# Fitting a nanobody to a DUF2283 protein

How does a binder cover a surface that is both oily and charged? This site, on a DUF2283 domain-containing protein from Candidatus Bathyarchaeota, sets leucines and a phenylalanine among acids, bases and histidines. Burying the nonpolar groups is favorable, but stripping water from their charged neighbors is costly unless they find new partners.

Target: MVTTSLLNLKLERLLPEVQKLAGVKLPKDVTEISLEPDLNLLHIRFRKPVKAELGEPLHPKIHLFRERETGEIVAVDILDPEEMLSAAH

Starting nanobody: EVQLVESGGGLVQPGGSLRLSCAASGSISSADFVAWYRQAPGKGRELVAGIFGEAPAYYADSVKGRFTISRDNAKNTLYLQMNSLRPEDTAVYYCAFLRYDDDGYNRKAYWGQGTLVTVSS

Predicted starting complex, target first:
């Protein structure tokens, strides 16, 4: 079985590219990382929302989530994260 | 729970067109990401086209300008219009829906069983 591994992703390179493409500043603390391998979709959690989060599709491959009440960024979903890193060099 | 059923696959000559449909049981209006993936024989599954919320559609470079994804929330149906088909488009095509729960914390993915598209003279 050939799988994309989170071990091959470099978050210190990926997150700055996401900030550039989405035009936002991301929180520093990551509390959860998961990959949905069949979708090749990387989920990064910065904090758990108190009540609800609202999705904000900033880029065709980037879906940002904000706390509904405060607007604070709480998570981001990224499609094809390896491809994004390759394009950024 | 959502069940997805693809249809519209078949055998077509190079340069031809097909329209794939993905009918959903239950409400699709809450889906936050809807997409078509494909898997050619001996290869991994790849994203063909997708829509996050109200963002512009994403297309893989290999299909850009030839394929169009669309969705009809009233009919609970996702479509893929495939024009100018090439032999390398031969694959099993799958629709996928990603739904966040009401507070957005959990993610649930749904997949169809696939529909075969064969492009051959």

Numbering runs sequentially along each chain, without an antibody scheme. All structures and outcomes are computed, so experiments might disagree. Each trial mutates the template, the best nanobody so far.

## Trial 1

Problem: Is Phe33→Ala, in CDR1, likely to strengthen binding?

Solution: No, it probably weakens it. Phe33 rests against the target's Leu79, and with alanine the complex has no reliable pose. A methyl group presumably cannot replace the ring's nonpolar surface.

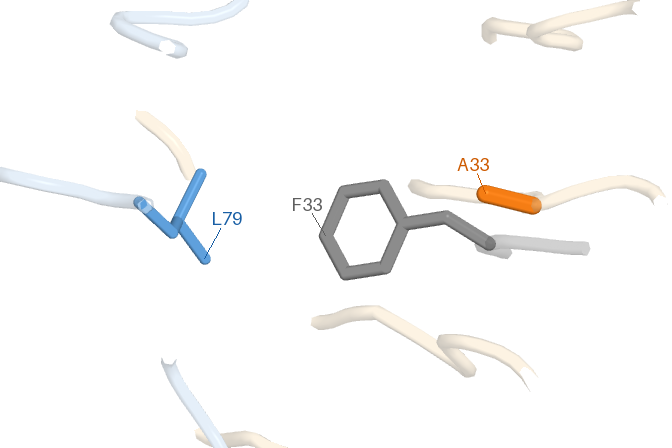
Phe33→Ala beside the target's Leu79, with the old side chain gray, the new one orange and target residues blue. Here and below, any dashes link polar atoms that lie close in one sampled model; a bond that most other predictions lack is treated as absent in the text.

## Trial 2

Problem: Is Phe52→Pro, in CDR2, positive, negative or null for affinity?

Solution: Negative, most likely. The ring lies against the target's Lys61, His63 and Leu79. Proline has less reach and constrains the backbone, and either could explain why the docking becomes uncertain.

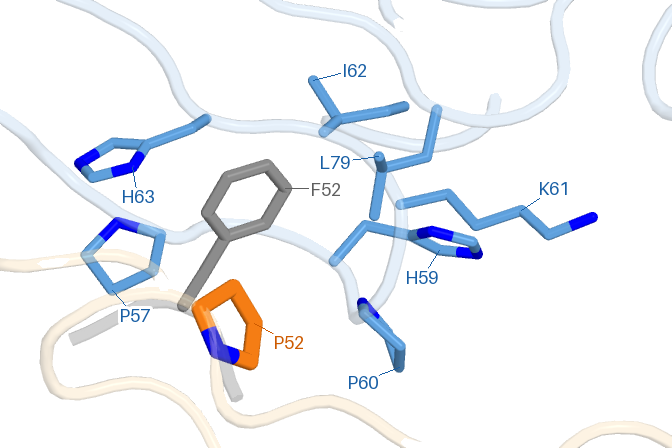
Phe52→Pro, overlaid on the template's pose, near the target's Lys61, His63 and Leu79.

## Trial 3

Problem: Is this binder improved by Ala96→Pro, at the base of CDR3?

Solution: It appears not; predicted binding worsens. Ala96 only grazes the target's Leu39, hardly enough to explain the loss of a dependable pose. Proline, lacking a backbone NH, may disturb the strand supporting the loop.

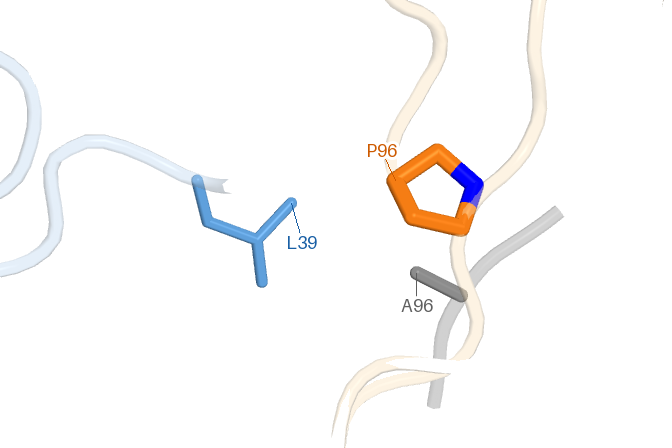
Ala96→Pro beside the target's Leu39.

## Trial 4

Problem: Would Ala55→Gly/Gly104→Ser, in CDR2 and CDR3, tighten or loosen the grip?

Solution: Tighten it greatly, by prediction, and this becomes the template. Yet position 55 eases away from the target's Pro57, and position 104 loses its faint touch on Glu53. The gains lie elsewhere: the binder's Phe52, Pro56 and Tyr58 reach the target's Asp77, Pro60 and Leu79, respectively. CDR2 may settle better, though neither mutation can be credited alone.

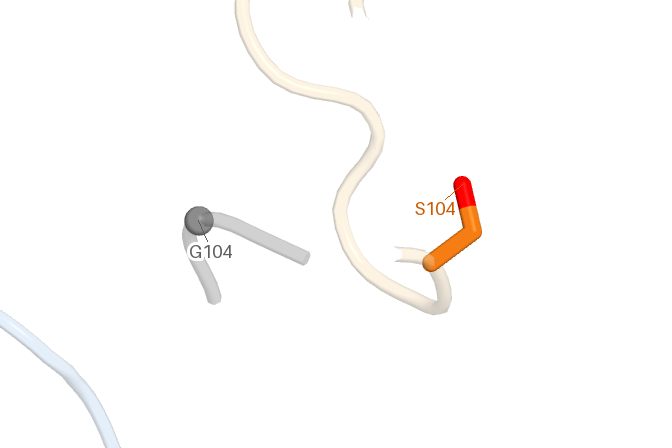
Gly104→Ser, with the old binder overlaid on the new pose and no target residue close enough to draw.

## Trial 5

Problem: Would Phe52→Arg hurt how this binder sticks?

Solution: Yes, it is predicted to hurt badly. Phe52 now nestles among the target's Leu41, Pro60, Lys61, Ile62, His63, Asp77 and Leu79, whereas arginine yields no credible pose. Even with Asp77 nearby, this largely nonpolar patch seems a poor home for a charge.

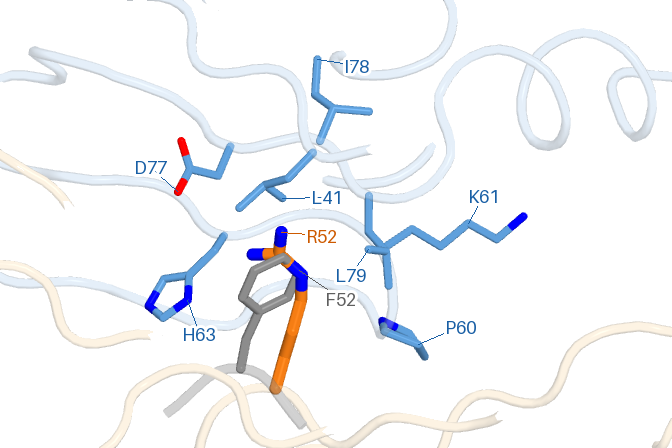
Phe52→Arg near the target's Leu41, His63, Asp77 and Leu79.

## Trial 6

Problem: Is Ala57→Pro, in CDR2, likely to strengthen binding?

Solution: Yes, likely, and the mutation is kept. Both residues merely brush the target's Pro60, so contacts do not explain the gain. Proline may stiffen the loop in a useful shape.

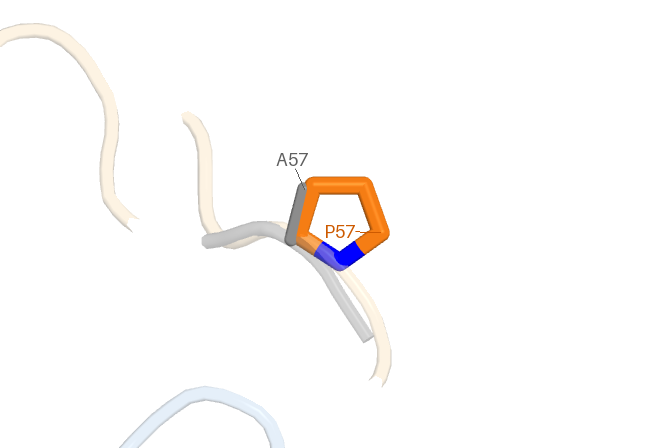
Ala57→Pro, with no target residue close enough to draw.

## Trial 7

Problem: How does Tyr105→Phe, in CDR3, rate for affinity?

Solution: Null, most likely, so tyrosine stays. It skims the target's Arg45, while phenylalanine settles against Lys48, Pro49, Ala52 and Glu53. The hydroxyl seems dispensable here, and the extra contact brings no evident reward.

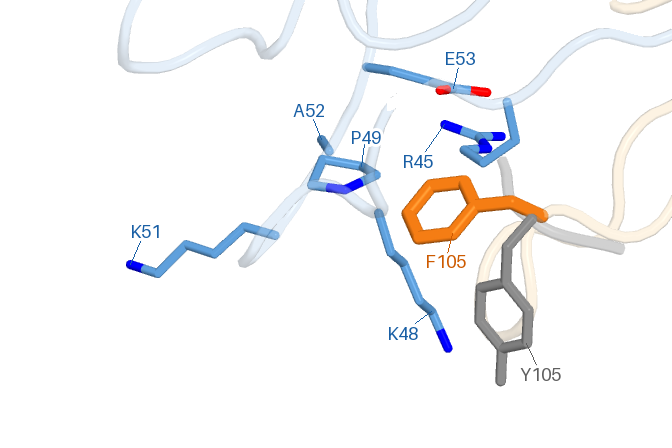
Tyr105→Phe near the target's Arg45, Lys48, Pro49 and Glu53.

## Trial 8

Problem: Does Phe33→Tyr/Phe52→Glu/Tyr100→Phe improve the binder?

Solution: It appears not; predicted binding worsens sharply, with no trustworthy pose. The mutations add a hydroxyl beside the target's Leu41 and Leu79, put an acid near its Asp77, and remove CDR3's Tyr100 hydrogen bond to that aspartate. Any of these could contribute.

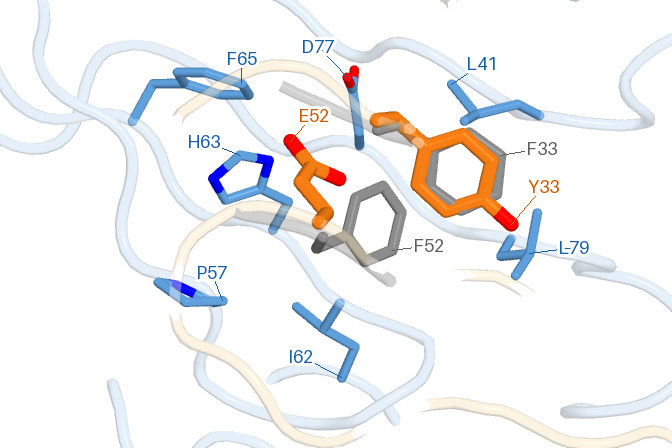
Phe52→Glu/Phe33→Tyr, overlaid on the template's pose, near the target's Leu41, Asp77 and Leu79.

## Trial 9

Problem: Would Gly55→Leu/Tyr100→Thr/Arg107→Phe tighten or loosen the grip?

Solution: Loosen it greatly, the prediction says, leaving the docking unresolved. In CDR3, Tyr100 meets the target's Phe65 and Asp77, while Arg107 touches His43 and pairs with Asp77. Threonine is shorter, phenylalanine cannot form a salt bridge, and leucine may strain CDR2; the blame cannot be divided.

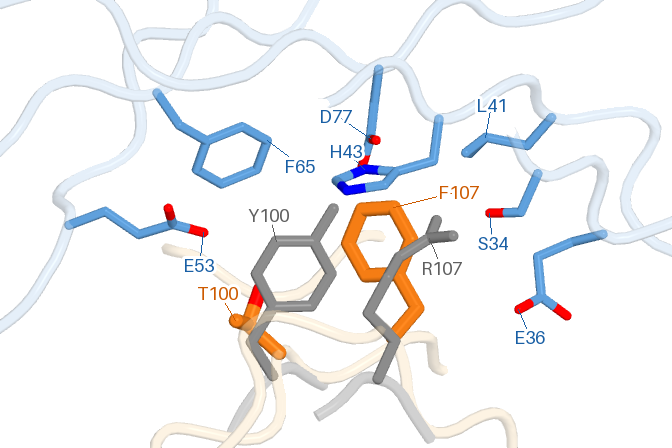
Arg107→Phe/Tyr100→Thr, overlaid on the template's pose, near the target's His43, Phe65 and Asp77.

## Trial 10

Problem: Would Asp102→Gly, in CDR3, hurt binding?

Solution: No, it should help, and it joins the template. Aspartate has no lasting contact, but glycine makes a backbone-to-backbone hydrogen bond with the target's Glu53. The binder's Ser104 also gains hydrogen bonds to Arg45 and Glu53. Added flexibility and less negative charge plausibly let the loop approach.

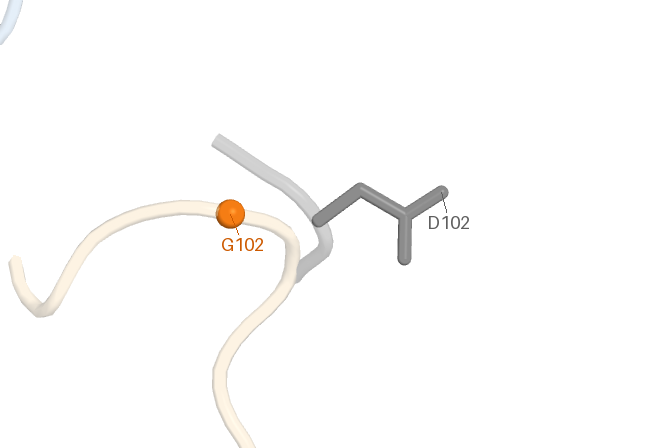
Asp102→Gly, with no target residue close enough to draw.

## Trial 11

Problem: Is Phe52→Tyr likely to strengthen binding?

Solution: No, it probably weakens it. The ring keeps the target's Pro60 and His63 and gains Pro57, but leaves Leu41, Lys61, Ile62, Asp77 and Leu79. Apparently the added hydroxyl does not fit where phenylalanine sits.

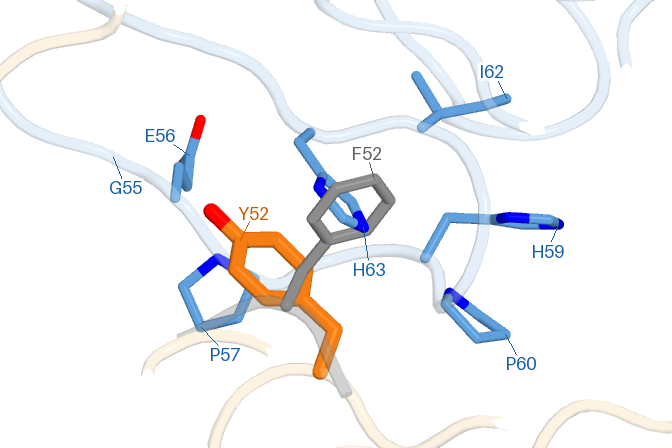
Phe52→Tyr near the target's Pro57, Pro60 and His63.

## Trial 12

Problem: Is Asp32→Ser/Arg107→Lys positive, negative or null for affinity?

Solution: Null, most likely, so the template stands. Position 32, in CDR1, only grazes the target's His63 either way. Lysine trades contact with His43 for Glu36 but preserves the Asp77 salt bridge, suggesting that either positive side chain can serve.

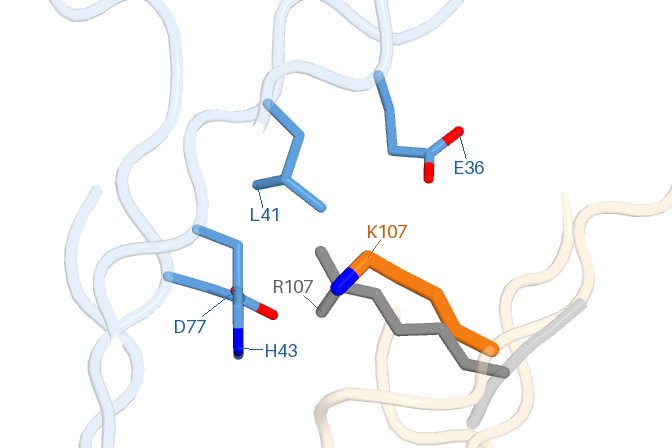
Arg107→Lys near the target's Glu36, His43 and Asp77.

## Trial 13

Problem: Is the binder improved by Phe52→Ser/Pro56→Trp/Ser104→Leu?

Solution: It appears not; predicted binding falls steeply, and no convincing pose emerges. Serine removes the Phe52 ring, bulky tryptophan replaces a proline lying against the target's His59 and Pro60, and leucine cannot supply Ser104's side-chain hydrogen bonds to Arg45 and Glu53. Each is a plausible cost.

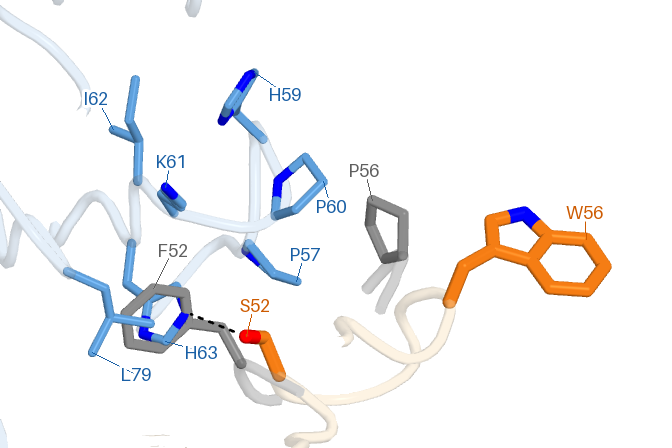
Phe52→Ser/Pro56→Trp near the target's His59, Pro60, His63 and Leu79.

## Trial 14

Problem: Would Phe52→Leu/Tyr105→Asn tighten or loosen the grip?

Solution: It is expected to loosen it greatly. Leucine keeps part of the ring's footprint but misses the target's Leu41, Pro60 and Asp77. Asparagine gives up tyrosine's packing against Glu32, Arg45 and Pro49, while hydrogen bonding to Glu32, His43 and Arg45. The new polar contacts seemingly cannot repay the two lost rings.

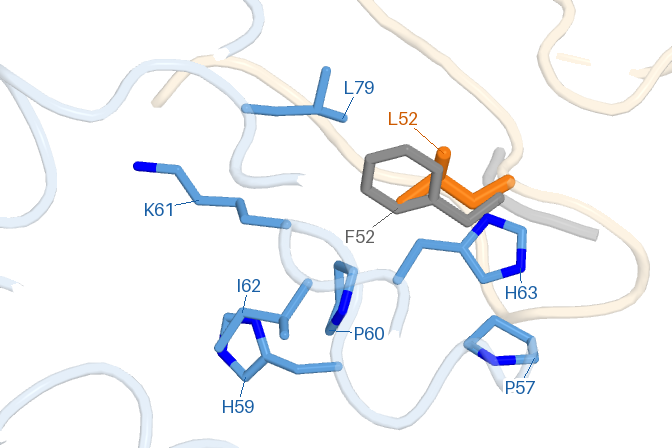
Phe52→Leu near the target's Lys61, Ile62, His63 and Leu79.

## Trial 15

Problem: Would Gly53→Ala/Leu98→Arg/Asp103→Phe hurt binding?

Solution: No, it should help, and all three are carried forward. In CDR3, Arg98 keeps leucine's contact with the target's Leu39 and adds salt bridges to Glu36 and Asp77. Phe103 replaces an acid uncomfortably near the target's Glu53 and spreads along Pro49, Val50, Lys51 and Ala52. The binder's Ala53, in CDR2, makes only glancing contact. Better charge matching and packing may both contribute, but no mutation is isolated.

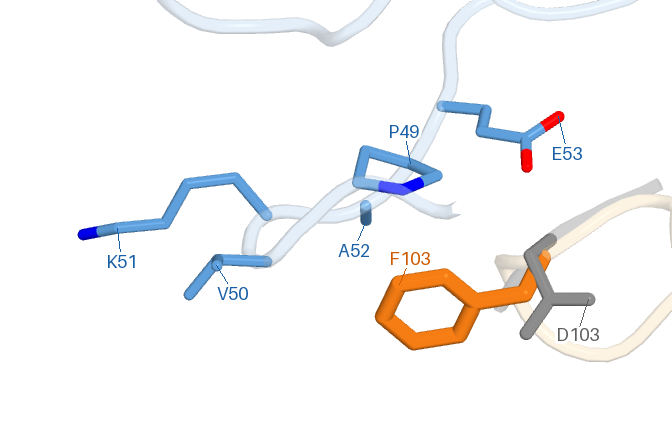
Asp103→Phe beside the target's stretch from Pro49 to Glu53.

## Trial 16

Problem: Is Phe52→Trp/Pro56→Gln/Arg107→Tyr likely to strengthen binding?

Solution: No, it probably weakens it severely, and the pose becomes doubtful. Tryptophan may overfill Phe52's niche, glutamine removes the proline against the target's His59 and Pro60, and tyrosine forfeits Arg107's salt bridge, now with Glu36. Their separate effects are unknown.

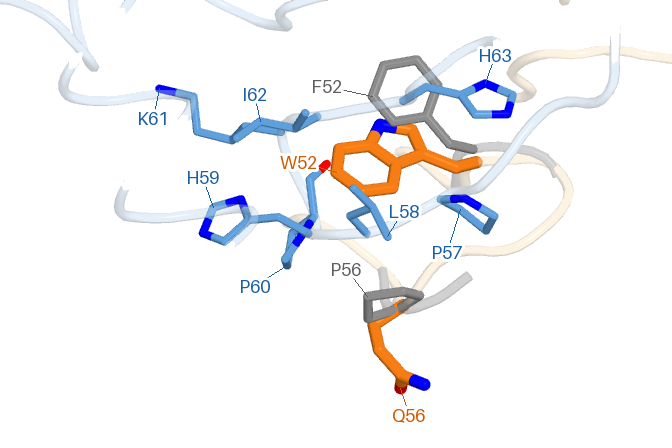
Phe52→Trp/Pro56→Gln, overlaid on the template's pose, near the target's His59, Pro60 and His63.

## Trial 17

Problem: How does Ser104→Thr rate for affinity?

Solution: Null, most likely, so serine remains. Threonine retains the hydrogen bonds to the target's Arg45 and Glu53 and adds contact with His43, while a few contacts elsewhere slip. The shared hydroxyl may be what counts.

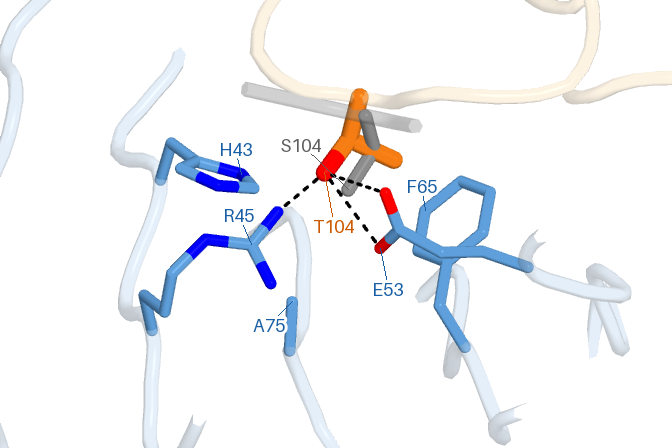
Ser104→Thr near the target's His43, Arg45, Glu53 and Phe65.

## Trial 18

Problem: Does Tyr100→Leu/Tyr105→Pro improve the binder?

Solution: It appears not; predicted binding worsens. Leucine keeps Tyr100's contact with the target's Phe65 and adds His63, but proline abandons Tyr105's contacts with Arg45 and Lys48. That loss or a distorted loop could be responsible, though leucine is not cleared.

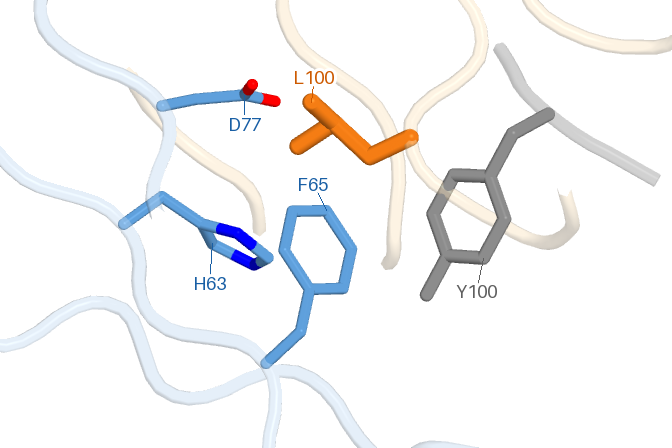
Tyr100→Leu near the target's His63, Phe65 and Asp77, with the old binder overlaid on the new pose.

## What this target wants

The best design comes from trial 15 and carries Gly53→Ala/Ala55→Gly/Ala57→Pro/Leu98→Arg/Asp102→Gly/Asp103→Phe/Gly104→Ser. It is predicted to bind far better than the starting nanobody, with a confidently modelled interface.

Final nanobody: EVQLVESGGGLVQPGGSLRLSCAASGSISSADFVAWYRQAPGKGRELVAGIFAEGPPYYADSVKGRFTISRDNAKNTLYLQMNSLRPEDTAVYYCAFRRYDGFSYNRKAYWGQGTLVTVSS

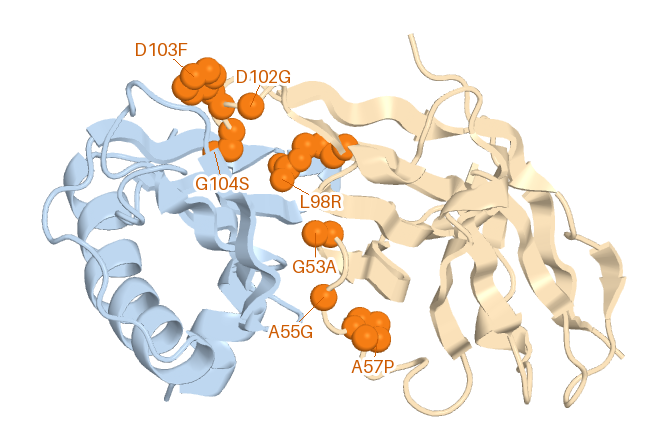
The final complex, with the target pale blue, the binder pale orange and side chains that differ from the start as orange spheres.

The predictions favor phenylalanine at binder positions 33 and 52, covering the target's Leu41 and Leu79; every variant replacing Phe52 fares worse, alone or in combination. Framework Tyr37 and Trp111 cover the target's Leu39, though neither is tested. CDR2 does well with glycine at 55 and prolines at 56 and 57.

In CDR3, the favored pattern is positive charge at 98 and 107 facing the target's Glu36 and Asp77, glycine at 102 and a small hydroxyl side chain at 104 to engage its Glu53, and aromatic rings at 100, 103 and 105, although several of these are judged only in combination. The predictions argue against shrinking Phe33, replacing Phe52, putting proline at 96, or leaving acids on the loop that approaches the target's Glu53.